# Side chains at the interface of a minibinder and a MarR-type protein

An arginine projected from a helix of the target, offering a binder both a hydrocarbon stem to lean against and a positive charge to pair with. The target was an HTH marR-type domain-containing protein from Staphylococcaceae, and its designed partner was a helical minibinder of 94 residues. All structures and binding effects described here were computed, and none should be taken as an experimental measurement.

Target sequence: MSTNKNDYEHMLFYFAYKTFITTADEIIEKYGMSRQHHRFLFFINKLPGITIKSLLEILEISKQGSHATLQKLKEQGLIIEKVLETDRRVKKLYSTDKGDQLIAELNKAQDELLQNIYQQVGSDWYDVMEALAKGRPGFDFIKHLKDEKES

Starting binder sequence: SEEIRRFARRIMFLARQLEHGSVVDVLDEVQEAIAKMGVENILEFLYLLIKEVKKEIKKAKDPKAKKKLKMVLRVLKENERAYEKLYEELKAEQ

The predicted pose of the binder on its target:
Amino acid sequence: MSTNKNDYEHMLFYFAYKTFITTADEIIEKYGMSRQHHRFLFFINKLPGITIKSLLEILEISKQGSHATLQKLKEQGLIIEKVLETDRRVKKLYSTDKGDQLIAELNKAQDELLQNIYQQVGSDWYDVMEALAKGRPGFDFIKHLKDEKES
Amino acid sequence: SEEIRRFARRIMFLARQLEHGSVVDVLDEVQEAIAKMGVENILEFLYLLIKEVKKEIKKAKDPKAKKKLKMVLRVLKENERAYEKLYEELKAEQ
């Protein structure tokens, strides 16, 4: 049985993922958080006014599974909820100034990792990664973020 | 119950390696397990984990591992209180 040349590419996804997700761990640990808290705060910060329903779709988790994470973020003053005035069943999420400062600190660690890599090997990875990302149900919520980098 | 014990064993395997391991890895596995459970199963899971982590704290000889286990315990108790509140709210709506 010959080695499948795609085996190396599968291993690359594993190691690349591990490198990226662990980069902010020291900061996450300092705040007694998990990577889920970081993901919640990140998407709420980048998609201000996102509904809880839409956030759960992006993250692909249940409402019950998100409960403690949302509660901790609110209790620590990192996010707030607002009910939609025209439909009070709808709750919208916003990051606070404190939440914005924390996500900037977390992003800096990951941005520095990527910037160092780009300096060594370039940044020509977007077409493949975007094609993979489009397979997720929540991808359409973030399409506009790509265009904002160019304005 | 059997599934709950399976998740707990996986998490405790990581927790027992905290001298050299990561608190964030342990907490991430806890949250991934919770994402797959209903509310009453989440509480049973947390009660079991808290009990097991307390045992490991008592057994831990390395100060670094003990400190990390106490951090895990603190977060587990925060989750427990959050889900106890949710469970009571769901019962009140019935």

In the starting model, that arginine, Arg35, met Val24, Asp25 and Asp28 of the binder's second helix. The binder's fourth helix lay along the target segment from Gln64 to Lys72. Each variant was compared with its parent, meaning the best design up to that point.

## The second helix and the adjoining loop

Our calculations indicated that Gly38Lys was neutral toward complex formation. The glycine, in the binder loop after the second helix, had made no lasting contact, and the lysine only grazed target Gln64. The starting design remained the parent.

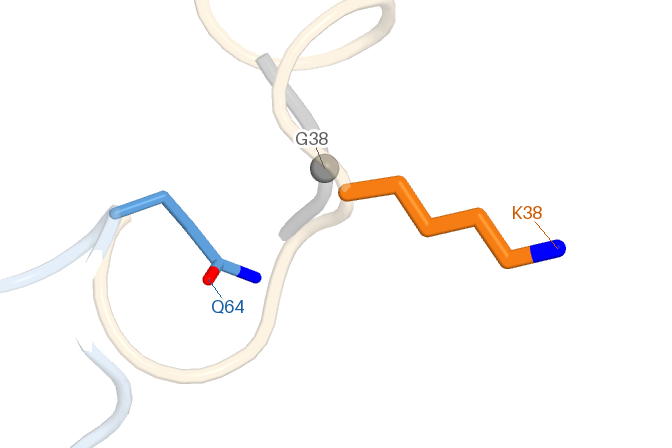
Gly38Lys beside target Gln64, with the old residue in gray, the new one in orange and the target in blue. Each close-up shows one of several predicted models, with close polar atoms joined by dashes; the text counts only contacts that most of the models share.

The predicted binding outcome for Asp25Leu together with Leu27Tyr was a loss. Binder Asp25 had formed a salt bridge with target Arg35, while Leu27 had brushed target Met33 and Ser34. The variant could not be placed reliably on the target and was set aside. Either the missing charge or the bulkier ring could have been responsible.

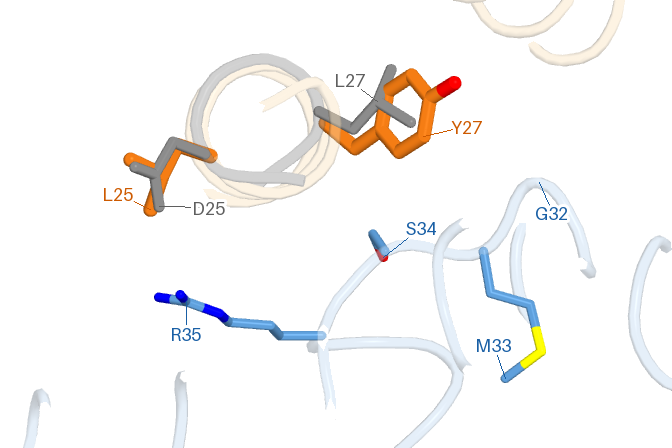
Asp25Leu and Leu27Tyr with target Gly32, Met33, Ser34 and Arg35.

After Val23His, modelled affinity for the target was reduced. The valine, on the second helix, had made only glancing contact with target Glu29, yet with histidine there the binder's position became uncertain. A polar ring may have fitted poorly in a space suited to a branched hydrocarbon.

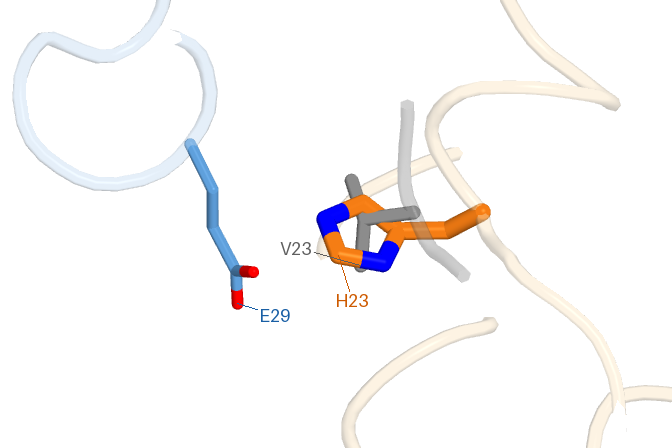
Val23His near target Glu29.

Our model suggested that Val23Ile did not appreciably affect recognition of the target. Isoleucine rested more fully against target Glu29. Elsewhere, binder Leu27 settled against target Ser34, while binder Tyr83 lost its packing with target Gln64. Position 23 thus appeared to tolerate a slightly larger aliphatic group without profiting from it, and valine was retained.

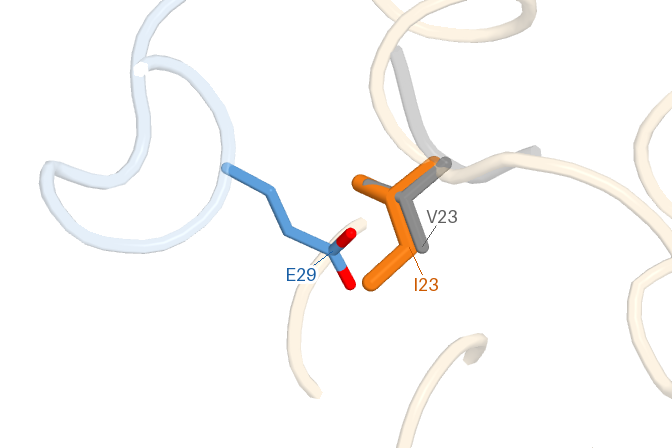
Val23Ile near target Glu29.

When the Gln31Tyr variant was compared with the parent, its predicted binding was judged far better. The glutamine, on the second helix, had lain against target Gln36. Tyrosine kept that contact and extended it to target Ser34 and His37, probably because a broad, rigid ring covered this surface more fully than a flexible amide side chain could.

Contacts also shifted around target Gln64, which gained a backbone hydrogen bond with binder Val39 and packed against binder Leu86 in place of Tyr83. Some of the benefit may therefore have arisen away from the ring. This variant became the parent.

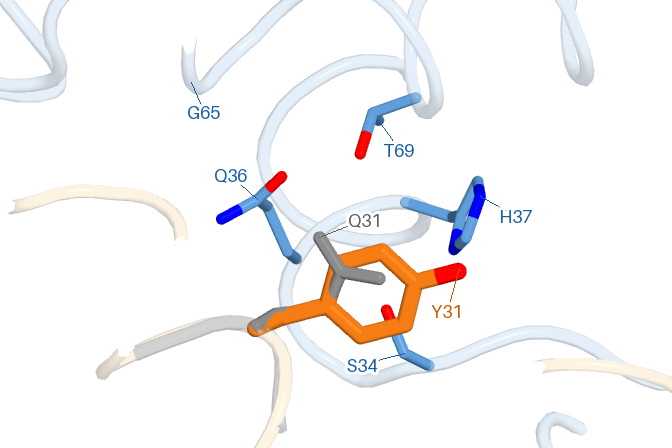
Gln31Tyr among target Ser34, Gln36, His37, Gly65 and Thr69.

Lys36Asn and Lys85Glu, made together, were expected to leave the binder holding the target more tightly. Neither lysine had kept a stable contact. In the loop, Asn36 now hydrogen-bonded to the backbone of target Glu60 and Ser62, a role well suited to its short amide. On the fourth helix, Glu85 just reached target Gln71. The hydrogen bonds offered the likelier explanation, but neither change was tested alone. Both were carried forward.

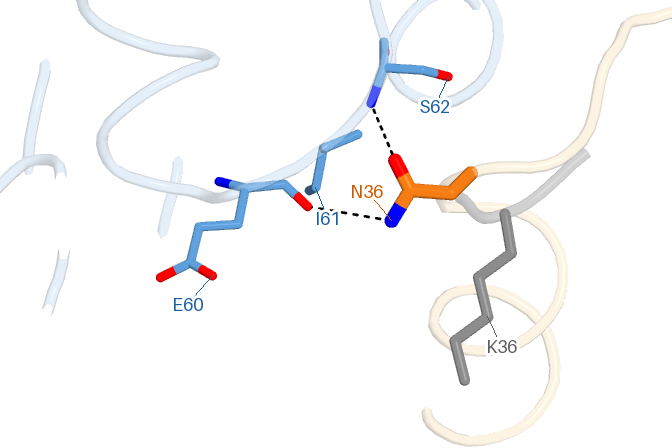
Lys36Asn with target Glu60, Ile61 and Ser62.

In this new parent, our calculations indicated that Gly38Lys favored complex formation. Glycine and lysine each only skimmed target Gln64, so the contacts did not explain the gain. Possibly, replacing a flexible glycine mattered more once the loop was engaged with the target. The change was kept, illustrating that a substitution can be neutral in one background and useful in another.

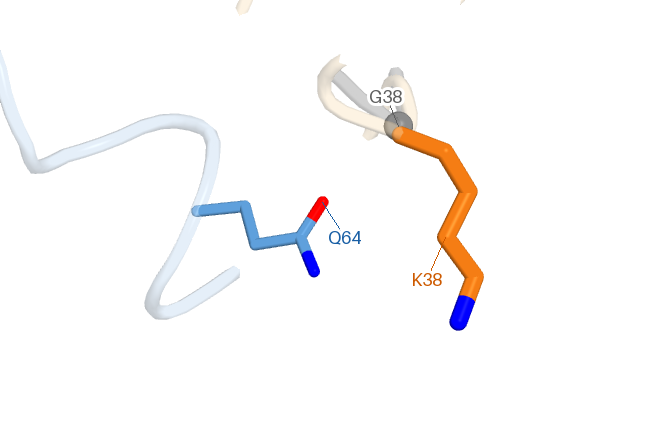
Gly38Lys and target Gln64 in close-up.

For Tyr31Asp, the computed binding outcome relative to the parent was a loss. Aspartate hydrogen-bonded to target Ser34 and still lay against Gln36, but the ring's packing with Ser34 and His37 disappeared. Binder Asn36 also lost its bond to the backbone of target Glu60. A new polar contact apparently could not compensate for reduced coverage, and tyrosine stayed.

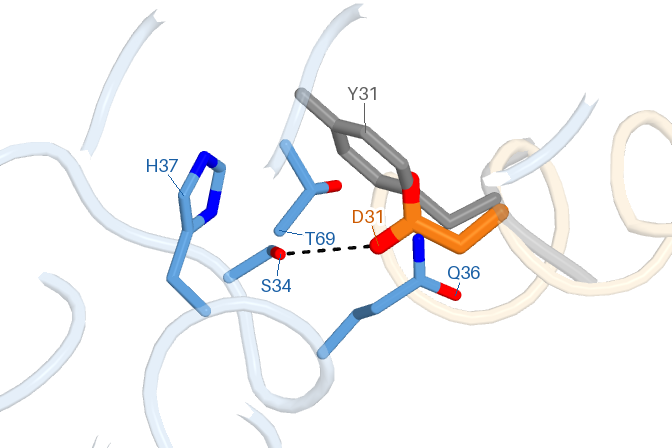
Tyr31Asp with target Ser34, Gln36, His37 and Thr69.

## The surface facing target Gln64 to Gln71

Predicted affinity after Tyr83Ala was essentially unchanged. This fourth-helix tyrosine had hydrogen-bonded to the backbone of target Gln64, Gly65 and Ala68, and had pressed against His67 and Ala68. Alanine maintained no contact, and the backbone hydrogen bond between binder Ala82 and target His67 also vanished. The contacts did not explain why so much could be removed at so little cost, a reminder that a well-connected residue need not be essential. The parent kept Tyr83.

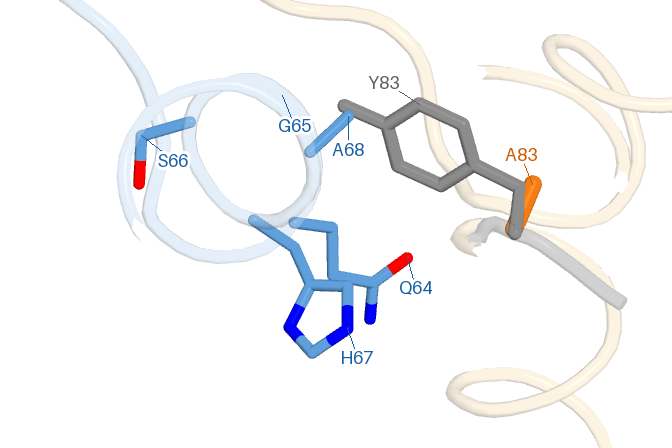
Tyr83Ala beside the target segment from Gln64 to Ala68.

The model suggested that Glu85Asp made little difference to recognition. The shorter acid gave up the faint contact with target Gln71, which had presumably contributed little. Glutamate was retained.

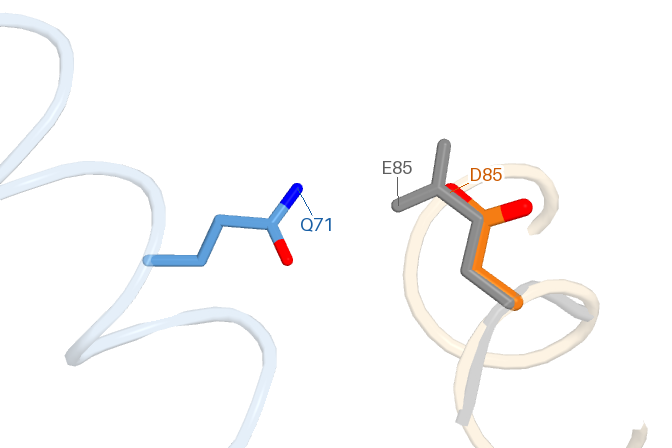
Glu85Asp near target Gln71.

The Lys38Pro variant was weighed against the parent, and its computed binding was judged equivalent. Proline, like lysine, lightly touched target Gln64. Since proline is uncharged and restricts the backbone, the result fitted the idea that, in this background, replacing glycine mattered more than adding a charge. Lysine remained in the loop.

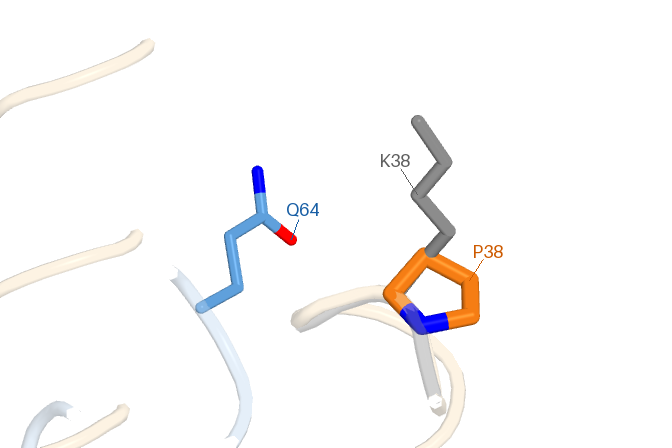
Lys38Pro near target Gln64.

## The acidic patch on the second helix

Asp25Glu was predicted to leave the binder holding the target about as tightly as before. Glutamate preserved both the salt bridge with target Arg35 and the potentially repulsive approach to the target's own Asp25. Either length of acid seemed acceptable, and the parent was unchanged.

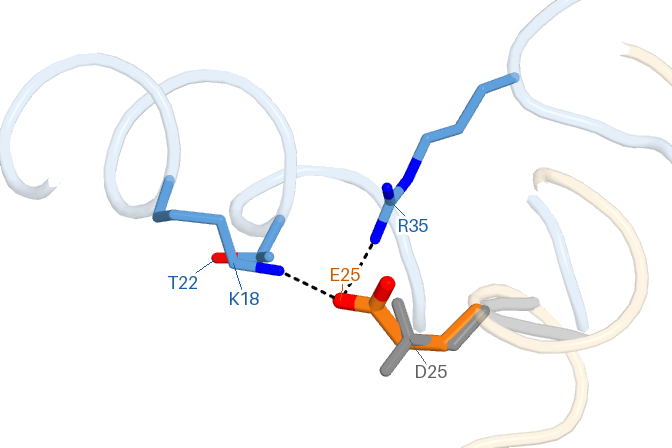
Asp25Glu with target Lys18, Thr22 and Arg35.

Our calculations indicated that Asp28Trp strongly disfavored complex formation. The aspartate had nestled against target Arg35 and formed salt bridges with it and with target Arg39. With tryptophan, no dependable arrangement of the complex emerged. The large neutral ring probably both removed the charge pairing and crowded the arginines, and the change was rejected.

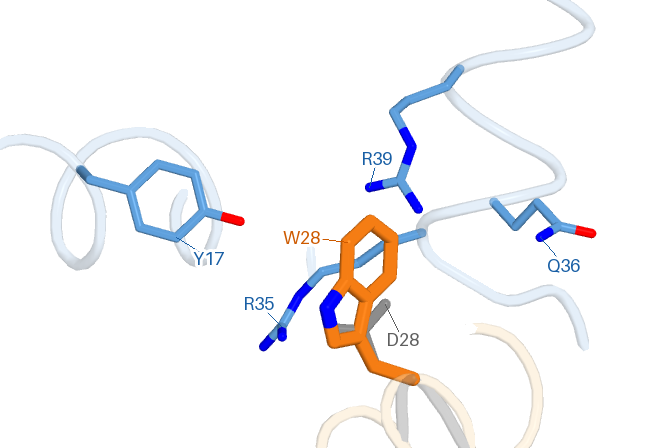
Asp28Trp, overlaid on the parent's pose, with target Tyr17, Arg35, Gln36 and Arg39.

## Positions facing target Ala68 and Arg35

The modelled binding outcome for Ala82Asn combined with Glu85His, both on the fourth helix, was a loss. Asparagine still rested on target Ala68, but the backbone hydrogen bond between position 82 and target His67 was gone. Histidine lacked the glutamate's light touch on target Gln71. Because Glu85Asp had shed that touch without penalty, suspicion fell on the larger residue at 82, although histidine also removed a negative charge. The effects could not be separated, and neither change was kept.

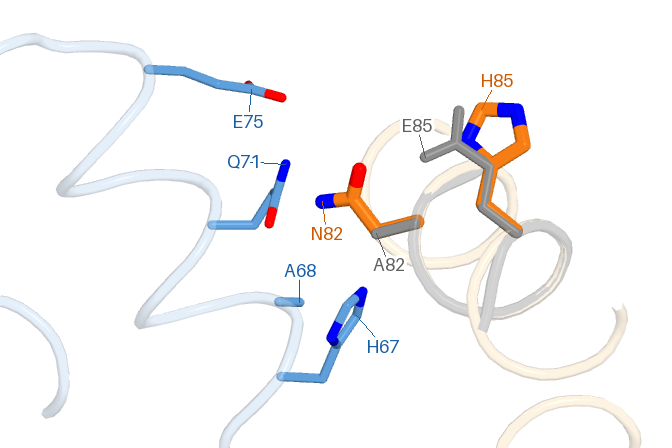
Ala82Asn and Glu85His with target His67, Ala68, Gln71 and Glu75.

Following Asp25Phe on the second helix, expected affinity was reduced. The salt bridge to target Arg35 gave way to a marginal contact, and binder Ile34 no longer lay against target Gly65. Read alongside the glutamate and leucine variants, this suggested that a negative charge at binder position 25 was worth having despite the nearby target acid. Aspartate stayed.

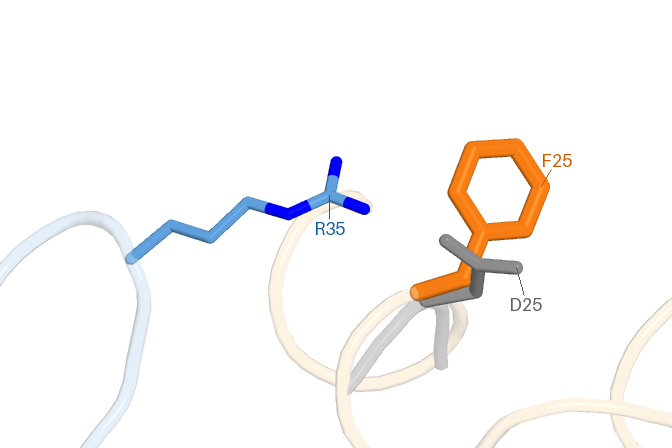
Asp25Phe beside target Arg35.

Our model suggested that Asn79Met hindered recognition of the target. The asparagine, on the fourth helix, had scarcely reached target Ala68, and methionine made no persistent contact. Elsewhere, binder Asp25 gained a salt bridge with target Lys18, while binder Ile34 lost its packing against target Gly65. These distant effects hinted at a shift in how the binder sat, but the local contacts did not account for the result. The parent was retained.

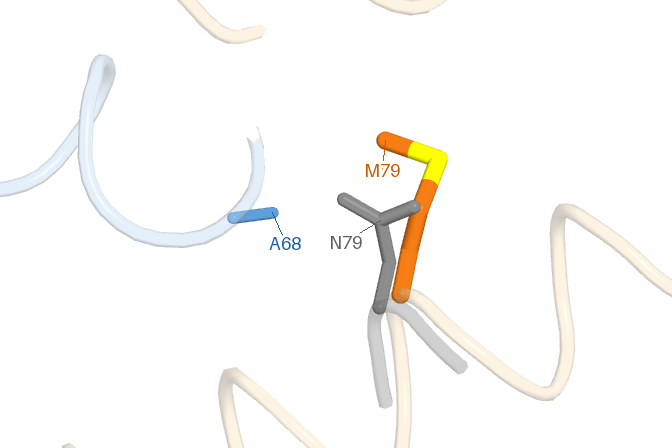
Asn79Met near target Ala68.

## The assembled interface

The best design carried Gln31Tyr, Lys36Asn, Gly38Lys and Lys85Glu. Its predicted binding was far better than that of the starting design, and its interface was modelled with confidence.

Final binder sequence: SEEIRRFARRIMFLARQLEHGSVVDVLDEVYEAIANMKVENILEFLYLLIKEVKKEIKKAKDPKAKKKLKMVLRVLKENERAYEELYEELKAEQ

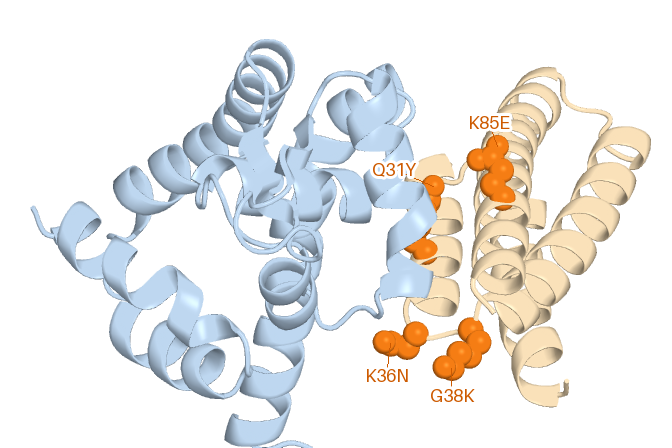
The whole final complex, with the target in pale blue, the binder in pale orange and the side chains that differ from the start as orange spheres.

Against this target, the predictions favored acids facing the arginines: aspartate at binder position 28, and aspartate or glutamate at 25. They strongly favored tyrosine at 31, spread across target Ser34, Gln36 and His37. In the loop, they preferred a backbone-binding asparagine at 36, tested only alongside Lys85Glu, and in that setting lysine or proline at 38.

Binder Val24, Ile34, Ala35, Val39, Met71 and Leu86 supplied further packing, and Glu78 paired with target Lys72, although none of these was varied. Position 23 accepted valine or isoleucine, 85 accepted either acid, and Tyr83 appeared dispensable despite its contacts.

The predictions argued against large hydrophobic rings in place of the acids at 25 and 28, and against aspartate at 31, histidine at 23 and methionine at 79. They also disfavored Asp25Leu with Leu27Tyr, and Ala82Asn with Glu85His. Overall, they favored a binder that matched the target's arginines with carboxylates, covered the neighboring surface with an aromatic ring and met exposed backbone with a short polar side chain.